Student: What is the target, and where does the binder sit?

Tutor: It is a nucleotidyltransferase domain-containing protein from an unclassified Nitrospira, possibly just one domain. The site spans helices, strands and loops, mixing acidic side chains with prolines and histidines. Structures and outcomes here are model predictions, so experiments might show something different.

Student: We start from these sequences.

Target: MKNSPWPTEETMMLDHGLSEHQLQVIKETLERFAPAVESVSVFGSRATGAYKSYSDIDLVLYGDLDEETIDRLWTCFQESNLPYKVDIAAYNLVKHPPLKEHIDRFAKPLFLK

Antibody Fv: VH: EVKLVESEGGLVQPGSSMKFSCTASGFTFSDYWMAWVRQVPGKGLEWVANINGDGSSTDYLDSLKSRFIISRDNAKNILYLQMSSLKSEDTATYYCARLGDLVPFDYWGQGTTLTVSS VL: DIVMTQSQKFMSTSVGDRVSVTCKASQNIRNFLAWYQQKPGQSPKALIYSASRRASGVPDRFTGSGSGTDFTLTINNVQSEDLAYFCQQSYSLPYTFGGGTKLEIK

This is the structural model for those sequences.
């Protein structure tokens, strides 16, 4: 029976290497674009656990997003105090099949609801 | 170390068929999309086709999809390109390439030359 | 199809120079841009991906910049073996390449 209010051991811990402060910066930045940004996942090395201390943050955003919104978000992240480069993909705009497959297989929600 | 080795090229007449193979080593072949890219003499590089890790998904340059078939044998670590109804404009050096999610075409074979001449 | 244009077909330069190779996309491709080096008789080698990230083992004298439609590969301290450079978009199928820029080293 899986009706526990607590996540399982595997869903409790996502080792993306980001601090609570850094997660809050990301969350606050994305919230300025609600409701267009419905959710966010991390992909790449921070999703697989293969990151290094200096690794970029690769985010995939879900929602009805357009290129202008992604450009504005990119600027917001570049102006933030995050110590890593943030690269953003809008899932509805991904047209490179290997990247879409990677996201489908390995992306993990950054925030639990 | 990643290594991709294409089969021997050839000289064929228009209308002929030809099949290239590419033997992969140094990585888990079935984990990667693979591709064929050709380089037309005196001009440029042209993407031909790609295929995902288990072979369930393929993409082709639209002008080639009726005549070219990409396939793979994951038990032997071999990528294939079957080409039929060859035309003189198919004359090129054909490269086997590994296609990454962020780094497209991150490793290339040494290339194999097809000449289609009447 | 997305057309990738490298307006500079040939560039004269000398060993030790700093050169910039340009690439223009016919539409916004964000940062889905790669740069390749090709030596005569050899296959291409990946240098830059995502417009500005260096591929593994690529020396830091190669830097990429730009986004959207206008991209630049900067080569510092040009070496005698630096010969030809191609850009390529991976924004959407069909993947397309620029026509290439050849360095003519004195």
């Amino acid at each position: 029976m899986k009706n526990s209010p607590w996540p399982t051991e595997e869903t409790m811990m996502l080792d993306h290497g980001l601090s609570e402060h850094q997660l809050q910066v990301i969350k606050e930045t994305l919230e300025r674009f609600a409701p267009a940004v419905e959710s966010v996942s991390v992909f790449g090395s921070r999703a697989t656990g293969a990151y290094k201390s200096y690794s970029d943050i690769d985010l995939v955003l879900y929602g009805d997003l357009d290129e202008e919104t992604i450009d504005r978000l990119w600027t917001c992240f570049q102006e933030s105090n995050l110590p890593y480069k943030v690269d953003i993909a809008a899932y509805n705009l991904v047209k490179h099949p290997p990247l879409k497959e990677h996201i489908d297989r390995f992306a993990k929600p950054l925030f639990l609801k | 170390e990643v290594k991709l080795v294409e089969s021997e090229g050839g000289l064929v007449q228009p209308g002929s068929s030809m099949k290239f193979s590419c033997t992969a080593s140094g990585f888990t072949f079935s984990d990667y999309w693979m591709a064929w890219v050709r380089q037309v003499p005196g001009k440029g590089l042209e993407w031909v086709a790609n295929i995902n890790g288990d072979g369930s998904s393929t993409d082709y340059l639209d002008s080639l999809k009726s005549r070219f078939i990409i396939s793979r044998d994951n038990a032997k670590n071999i990528l294939y390109l079957q080409m039929s109804s060859l035309k003189s404009e198919d004359t090129a050096t054909y490269y086997c390439a590994r296609l990454g999610d962020l780094v497209p075409f991150d490793y290339w074979g040494q290339g194999t030359t097809l000449t289609v001449s009447s | 199809d997305i057309v990738m244009t490298q307006s500079q077909k040939f560039m004269s330069t000398s060993v030790g120079d700093r050169v910039s190779v340009t690439c223009k996309a016919s539409q916004n491709i964000r940062n889905f841009l790669a740069w390749y080096q090709q030596k005569p008789g050899q296959s291409p080698k990946a240098l830059i991906y995502s417009a500005s990230r260096r591929a593994s083992g690529v020396p830091d004298r190669f830097t990429g910049s730009g986004s959207g439609t206008d991209f630049t590969l900067t080569i510092n301290n040009v070496q005698s073996e630096d010969l030809a450079y191609f850009c390529q978009q991976s924004y959407s199928l069909p993947y397309t390449f620029g026509g290439g820029t050849k360095l003519e080293i004195k």

How do we name residues?

Tutor: H: and L: mark the binder's heavy and light chains, numbered sequentially along each. Unprefixed residues are the target's. Each round is compared with the reference, the best design so far.

Student: Which way does H:W33->I/H:N52->R/L:S92->W move binding?

Tutor: Sharply downward, in the prediction. In the reference, H:W33 in CDR-H1 lies against P97, P98 and E101 and hydrogen-bonds to E101. H:N52 grazes E101, and L:S92 touches K95. The variant has no reliable pose. Losing the tryptophan's broad ring could matter, but three swaps share the blame.

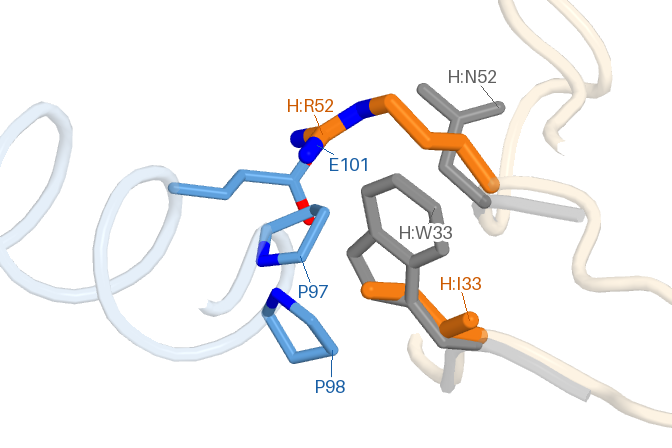
H:W33->I/H:N52->R near P97, P98 and E101, with the variant overlaid on the earlier pose, old side chains gray, new ones orange and target residues blue. Each close-up shows one of several predicted models, with close polar atoms joined by dashes; only those that persist from model to model count as bonds in the text.

Student: How does L:R30->S/L:F32->W/L:S50->P shift affinity?

Tutor: Predicted affinity drops. In the reference's CDR-L1, L:R30 forms a salt bridge with E67 and touches I70, while L:F32 rests on L99. L:S50 in CDR-L2 only brushes D87. Serine cannot supply arginine's charge, but the variant's placement is too uncertain to explain the loss.

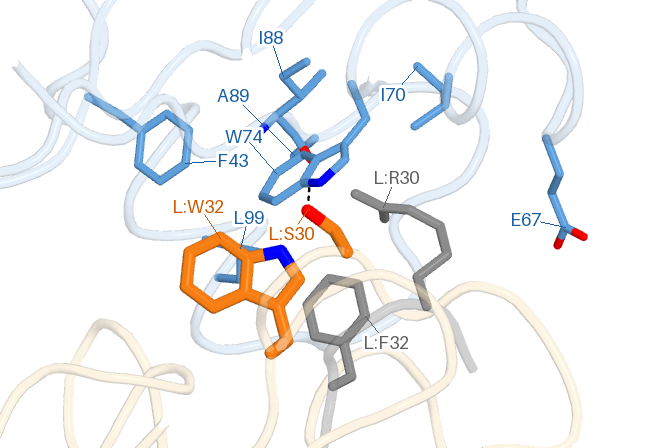
L:R30->S/L:F32->W with E67, I70 and L99.

Student: What's the outcome of H:G100->A/L:N31->Y/L:Y91->W?

Tutor: A predicted improvement, and all three swaps enter the reference. L:N31 only hydrogen-bonded to D87, whereas tyrosine lies against D87 and I88 and bonds to the I88 backbone. L:W91 in CDR-L3 keeps the K95 contact but loses the bond to E67. In CDR-H3, H:A100 and H:D101 no longer make backbone bonds to H96, and H:D101 leaves L99. Meanwhile L:S50 gains a backbone bond to K85. The tyrosine's fit on the strand plausibly helps, though it isn't tested alone.

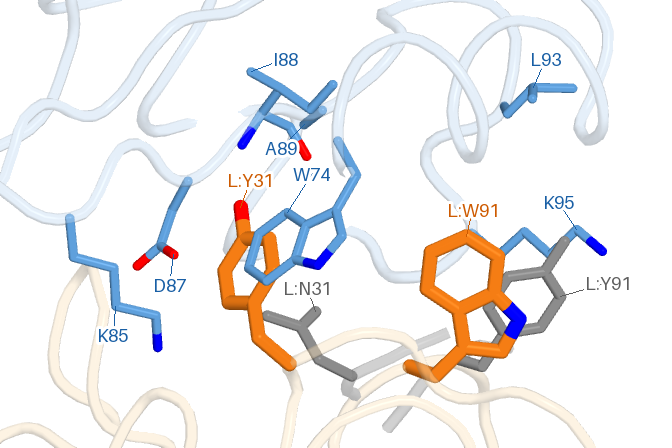
L:N31->Y/L:Y91->W with D87, I88 and K95.

Student: How would you classify H:W33->S/L:Y31->N/L:W91->Y?

Tutor: As strongly affinity-reducing in the model. It removes the rings covering P97 and P98 and the strand at D87 and I88, and restores the smaller ring at the position facing K95. No dependable pose emerges, so I can't separate their effects.

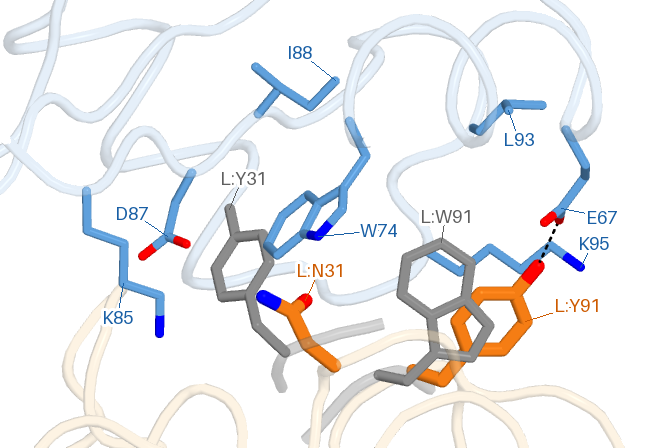
L:Y31->N/L:W91->Y with D87, I88 and K95.

Student: Does H:W33->S/H:S57->T/H:D101->F tighten or loosen binding?

Tutor: It looks much looser in the prediction. H:S57 has no lasting contact to lose, but phenylalanine cannot make H:D101's hydrogen bond to H102, and serine is too small to cover the prolines. The pose is again unsettled. Every variant lacking H:W33 so far has fared badly, always alongside other swaps.

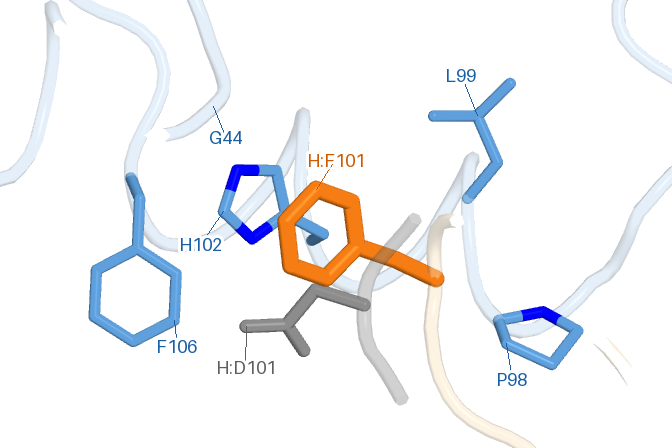
H:D101->F with P98, L99 and H102.

Student: Suppose I claim that H:W33->Y alone beats the reference.

Tutor: I disagree; it is predicted to bind worse. Tyrosine still touches P97, P98 and E101, but the hydrogen bond to E101 disappears. This isolates the position, and suggests that tryptophan's larger ring and its NH donor suit this helix better.

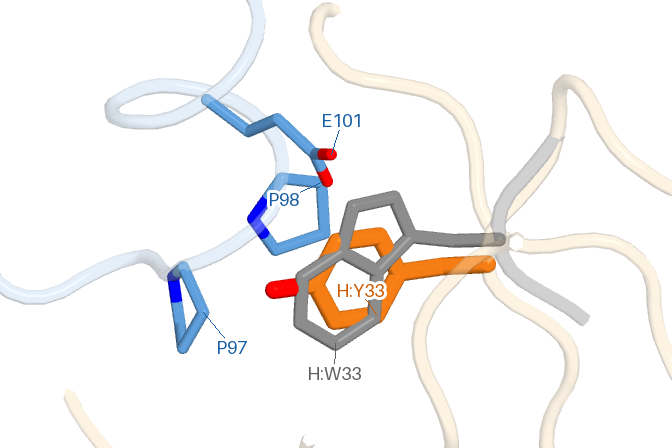
H:W33->Y with P97, P98 and E101.

Student: In which direction does L:Y31->W/L:S50->G/L:S92->G take binding?

Tutor: Computed binding deteriorates. L:W31 retains tyrosine's contacts with D87 and I88, including the backbone bond. However, L:G50 loses the backbone bond to K85, and L:G92 now only skims K95. The glycines may make their loops too flexible, or tryptophan may fit less well than its contacts imply.

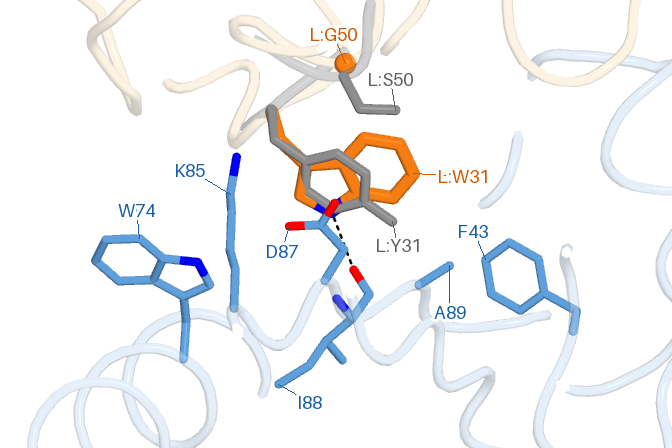
L:Y31->W/L:S50->G with K85, D87 and I88.

Student: What happens to affinity with H:D31->E/L:Y31->L/L:L93->D?

Tutor: It is expected to fall steeply. H:D31 hardly reaches R105, so the more evident changes are in the light chain. Leucine has no side-chain donor for the I88 backbone, and aspartate puts a charge where L:L93 met the nonpolar P97. Without a trustworthy pose, these remain possible explanations.

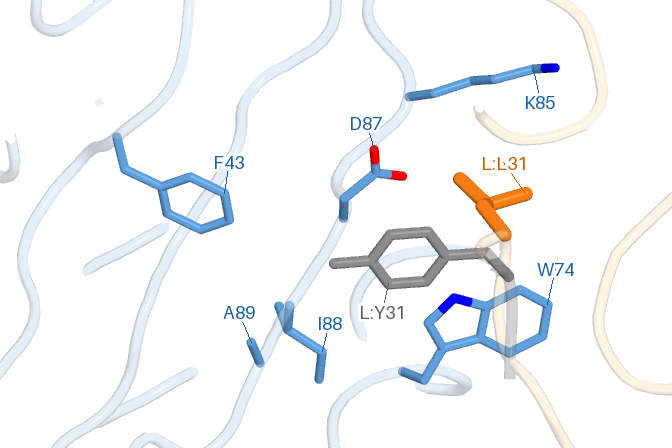
L:Y31->L with D87 and I88.

Student: What comes of L:R30->K/L:R53->K/L:W91->Q?

Tutor: A large predicted reduction. In the reference, L:R30 pairs with E67 and D71, L:R53 in CDR-L2 pairs with D56, D58 and D87, and L:W91 leans on K95. Lysine keeps the charge, but arginine's broad tip may be better at bridging several carboxylates. The variant cannot be placed reliably, and losing the tryptophan could also contribute.

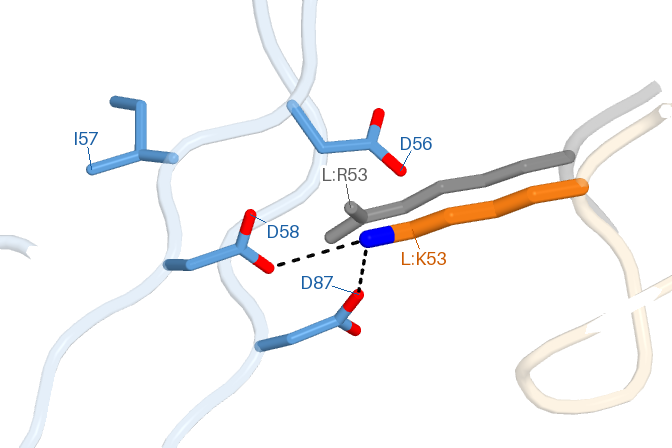
L:R53->K with D56, D58 and D87.

Student: Is H:D101->Y enhancing, reducing or neutral?

Tutor: Affinity-enhancing, by prediction, so it joins the reference. Aspartate touched and hydrogen-bonded to H102 alone. Tyrosine gives up that bond but fits against G44, P98, L99 and H102, while its backbone bonds to H96. This single swap earns the credit, probably because the ring fills space that aspartate left empty.

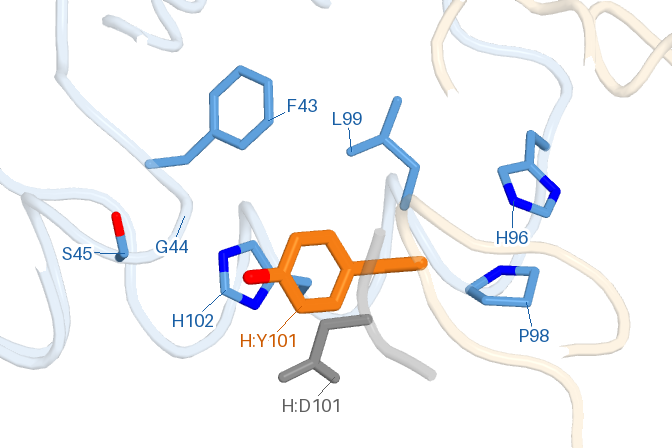
H:D101->Y with G44, H96, P98, L99 and H102.

Student: Tighter or looser with H:Y32->S/H:V103->I/L:L93->P?

Tutor: Tighter, going by the model, and all three carry forward. Neither heavy-chain position holds a steady target contact before or after. L:P93 touches K95 where leucine touched P97, and L:S92 eases off K95. H:L99 gains contact with H96, and the backbone bond to H96 passes from H:Y101 to H:A100. The loops may settle more favorably, but the contacts don't clearly explain the gain.

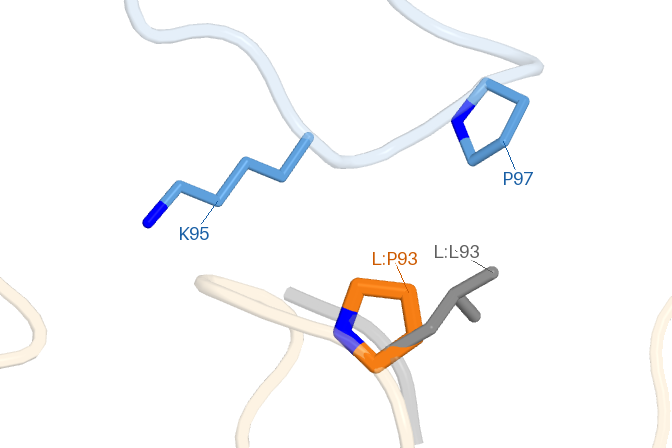
L:L93->P with K95 and P97.

Student: Would you agree that L:N28->K makes a better binder?

Tutor: No, the prediction is weaker binding. In CDR-L1, asparagine's hydrogen bond to D71 becomes a salt bridge, but nearby L:R30 loses its bridge to E67 and touches I70. L:S92 also replaces L:P93 against K95. A second positive charge here seems to disturb an existing pairing.

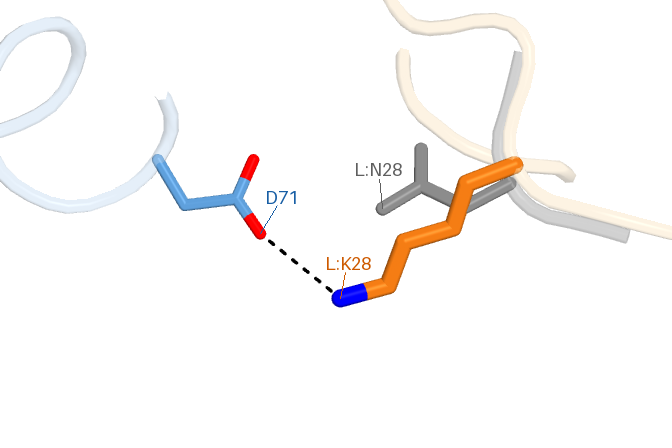
L:N28->K with D71.

Student: Which way does binding go with H:A100->Y/H:Y101->M/L:S92->W?

Tutor: Far downward, as modelled. H:Y100 keeps the backbone bond to H96 without adding packing. H:M101 holds L99 and H102, reaches F43 and bonds to H96 through its backbone, but leaves G44 and P98. L:W92 presses on K95, L:S50 and L:R53 add contacts with D87, and L:R30 loses its E67 bridge. The new contacts apparently fail to repay the lost ring and charge pair.

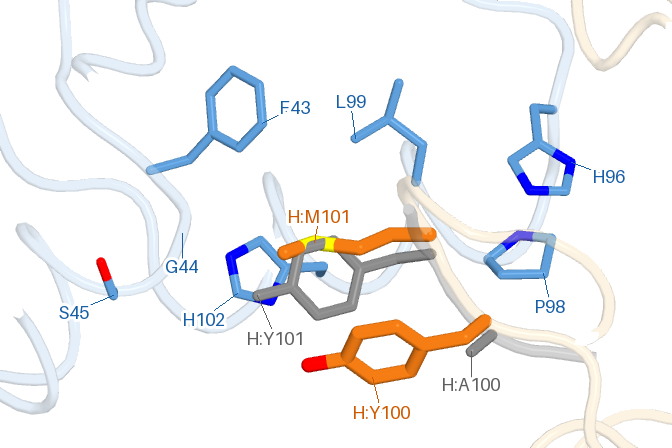
H:Y101->M/H:A100->Y with F43, G44, H96, P98, L99 and H102.

Student: What is your affinity forecast for H:Y101->F/L:Y31->E/L:S50->H?

Tutor: A steep predicted drop. H:F101 touches the same residues as tyrosine, and L:H50 gains a hydrogen bond to D87. L:E31 pairs with K85, but abandons tyrosine's packing on W74, D87 and I88 and its backbone bond, and brings a negative charge close to D87. L:R30 also lets go of E67. Glutamate is my main suspect, though it isn't isolated.

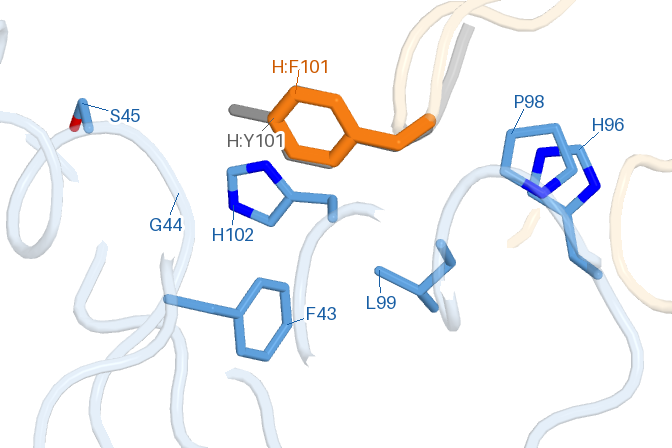
H:Y101->F with G44, P98, L99 and H102.

Student: What results from H:Y101->H/L:Y31->H/L:W91->Y?

Tutor: A reduction in computed binding. H:H101 keeps P98, L99 and H102 but misses G44. L:H31 retains only W74, losing the strand contacts. L:Y91 bonds to E67 and packs against K95, both of which tryptophan now merely grazes, while L:R30 loses its D71 bridge. Histidine may be too short to replace either tyrosine.

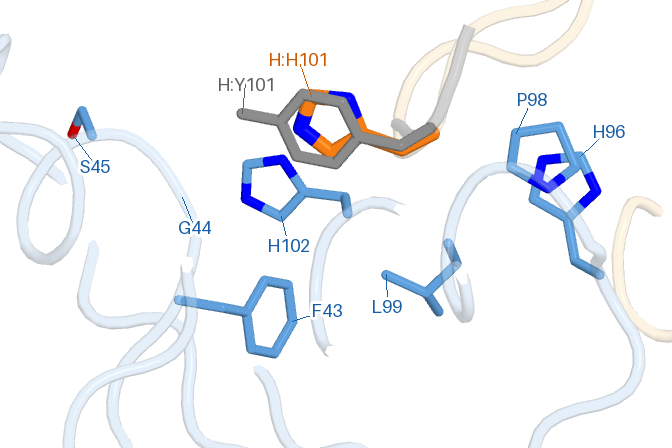
H:Y101->H with G44, P98, L99 and H102.

Student: How do you class H:S32->Y/L:Y31->N/L:W91->Y?

Tutor: As markedly affinity-reducing, by prediction. All three restore starting residues. H:Y32 still makes no steady contact, and L:N31 scarcely reaches D87, giving up W74 and I88. L:Y91 hydrogen-bonds to E67 and K95, while L:R30 again loses D71. Those added bonds seem not to offset the missing ring at L:31.

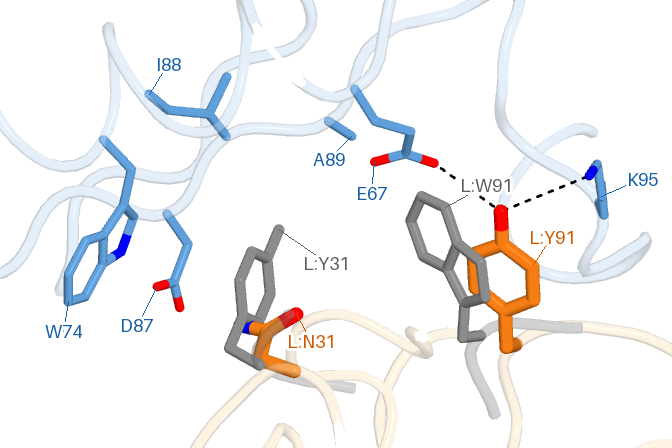
L:Y31->N/L:W91->Y with E67, W74, D87, I88 and K95.

Student: Which design is best overall?

Tutor: The one carrying H:Y32->S/H:G100->A/H:D101->Y/H:V103->I/L:N31->Y/L:Y91->W/L:L93->P. It is predicted to bind far better than the start, with a confidently modelled interface.

Its sequence: VH: EVKLVESEGGLVQPGSSMKFSCTASGFTFSDSWMAWVRQVPGKGLEWVANINGDGSSTDYLDSLKSRFIISRDNAKNILYLQMSSLKSEDTATYYCARLAYLIPFDYWGQGTTLTVSS VL: DIVMTQSQKFMSTSVGDRVSVTCKASQNIRYFLAWYQQKPGQSPKALIYSASRRASGVPDRFTGSGSGTDFTLTINNVQSEDLAYFCQQSWSPPYTFGGGTKLEIK

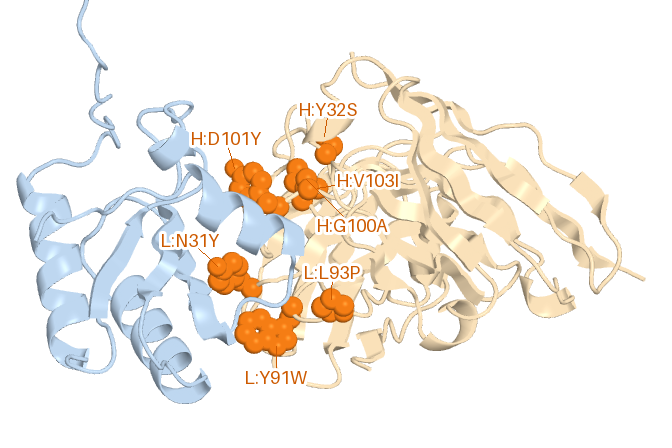
The whole final complex, with the target pale blue, the binder pale orange and side chains differing from the start as orange spheres.

Student: So what does this target want from a binder?

Tutor: The predictions favor large aromatic rings at three places. H:W33 covers P97 and P98 while bonding to E101. H:Y101 fills the space among G44, P98, L99 and H102. L:Y31 lies against W74, D87 and I88 and bonds to the strand's backbone. Single swaps support the first two, while the third rests on combined ones.

They also favor arginines facing the acidic patches: L:R30 for E67 and D71, and L:R53 for D56, D58 and D87. Around these, H:L99, H:A100 and L:Y95 hold H96, L:F32 rests on L99, L:P93 meets K95, and neutral L:N28 bonds to D71.

The predictions argue against shrinking the three rings, placing an acid beside D87, or crowding L:R30 with another positive charge. A new salt bridge or hydrogen bond should be weighed against the contacts it displaces.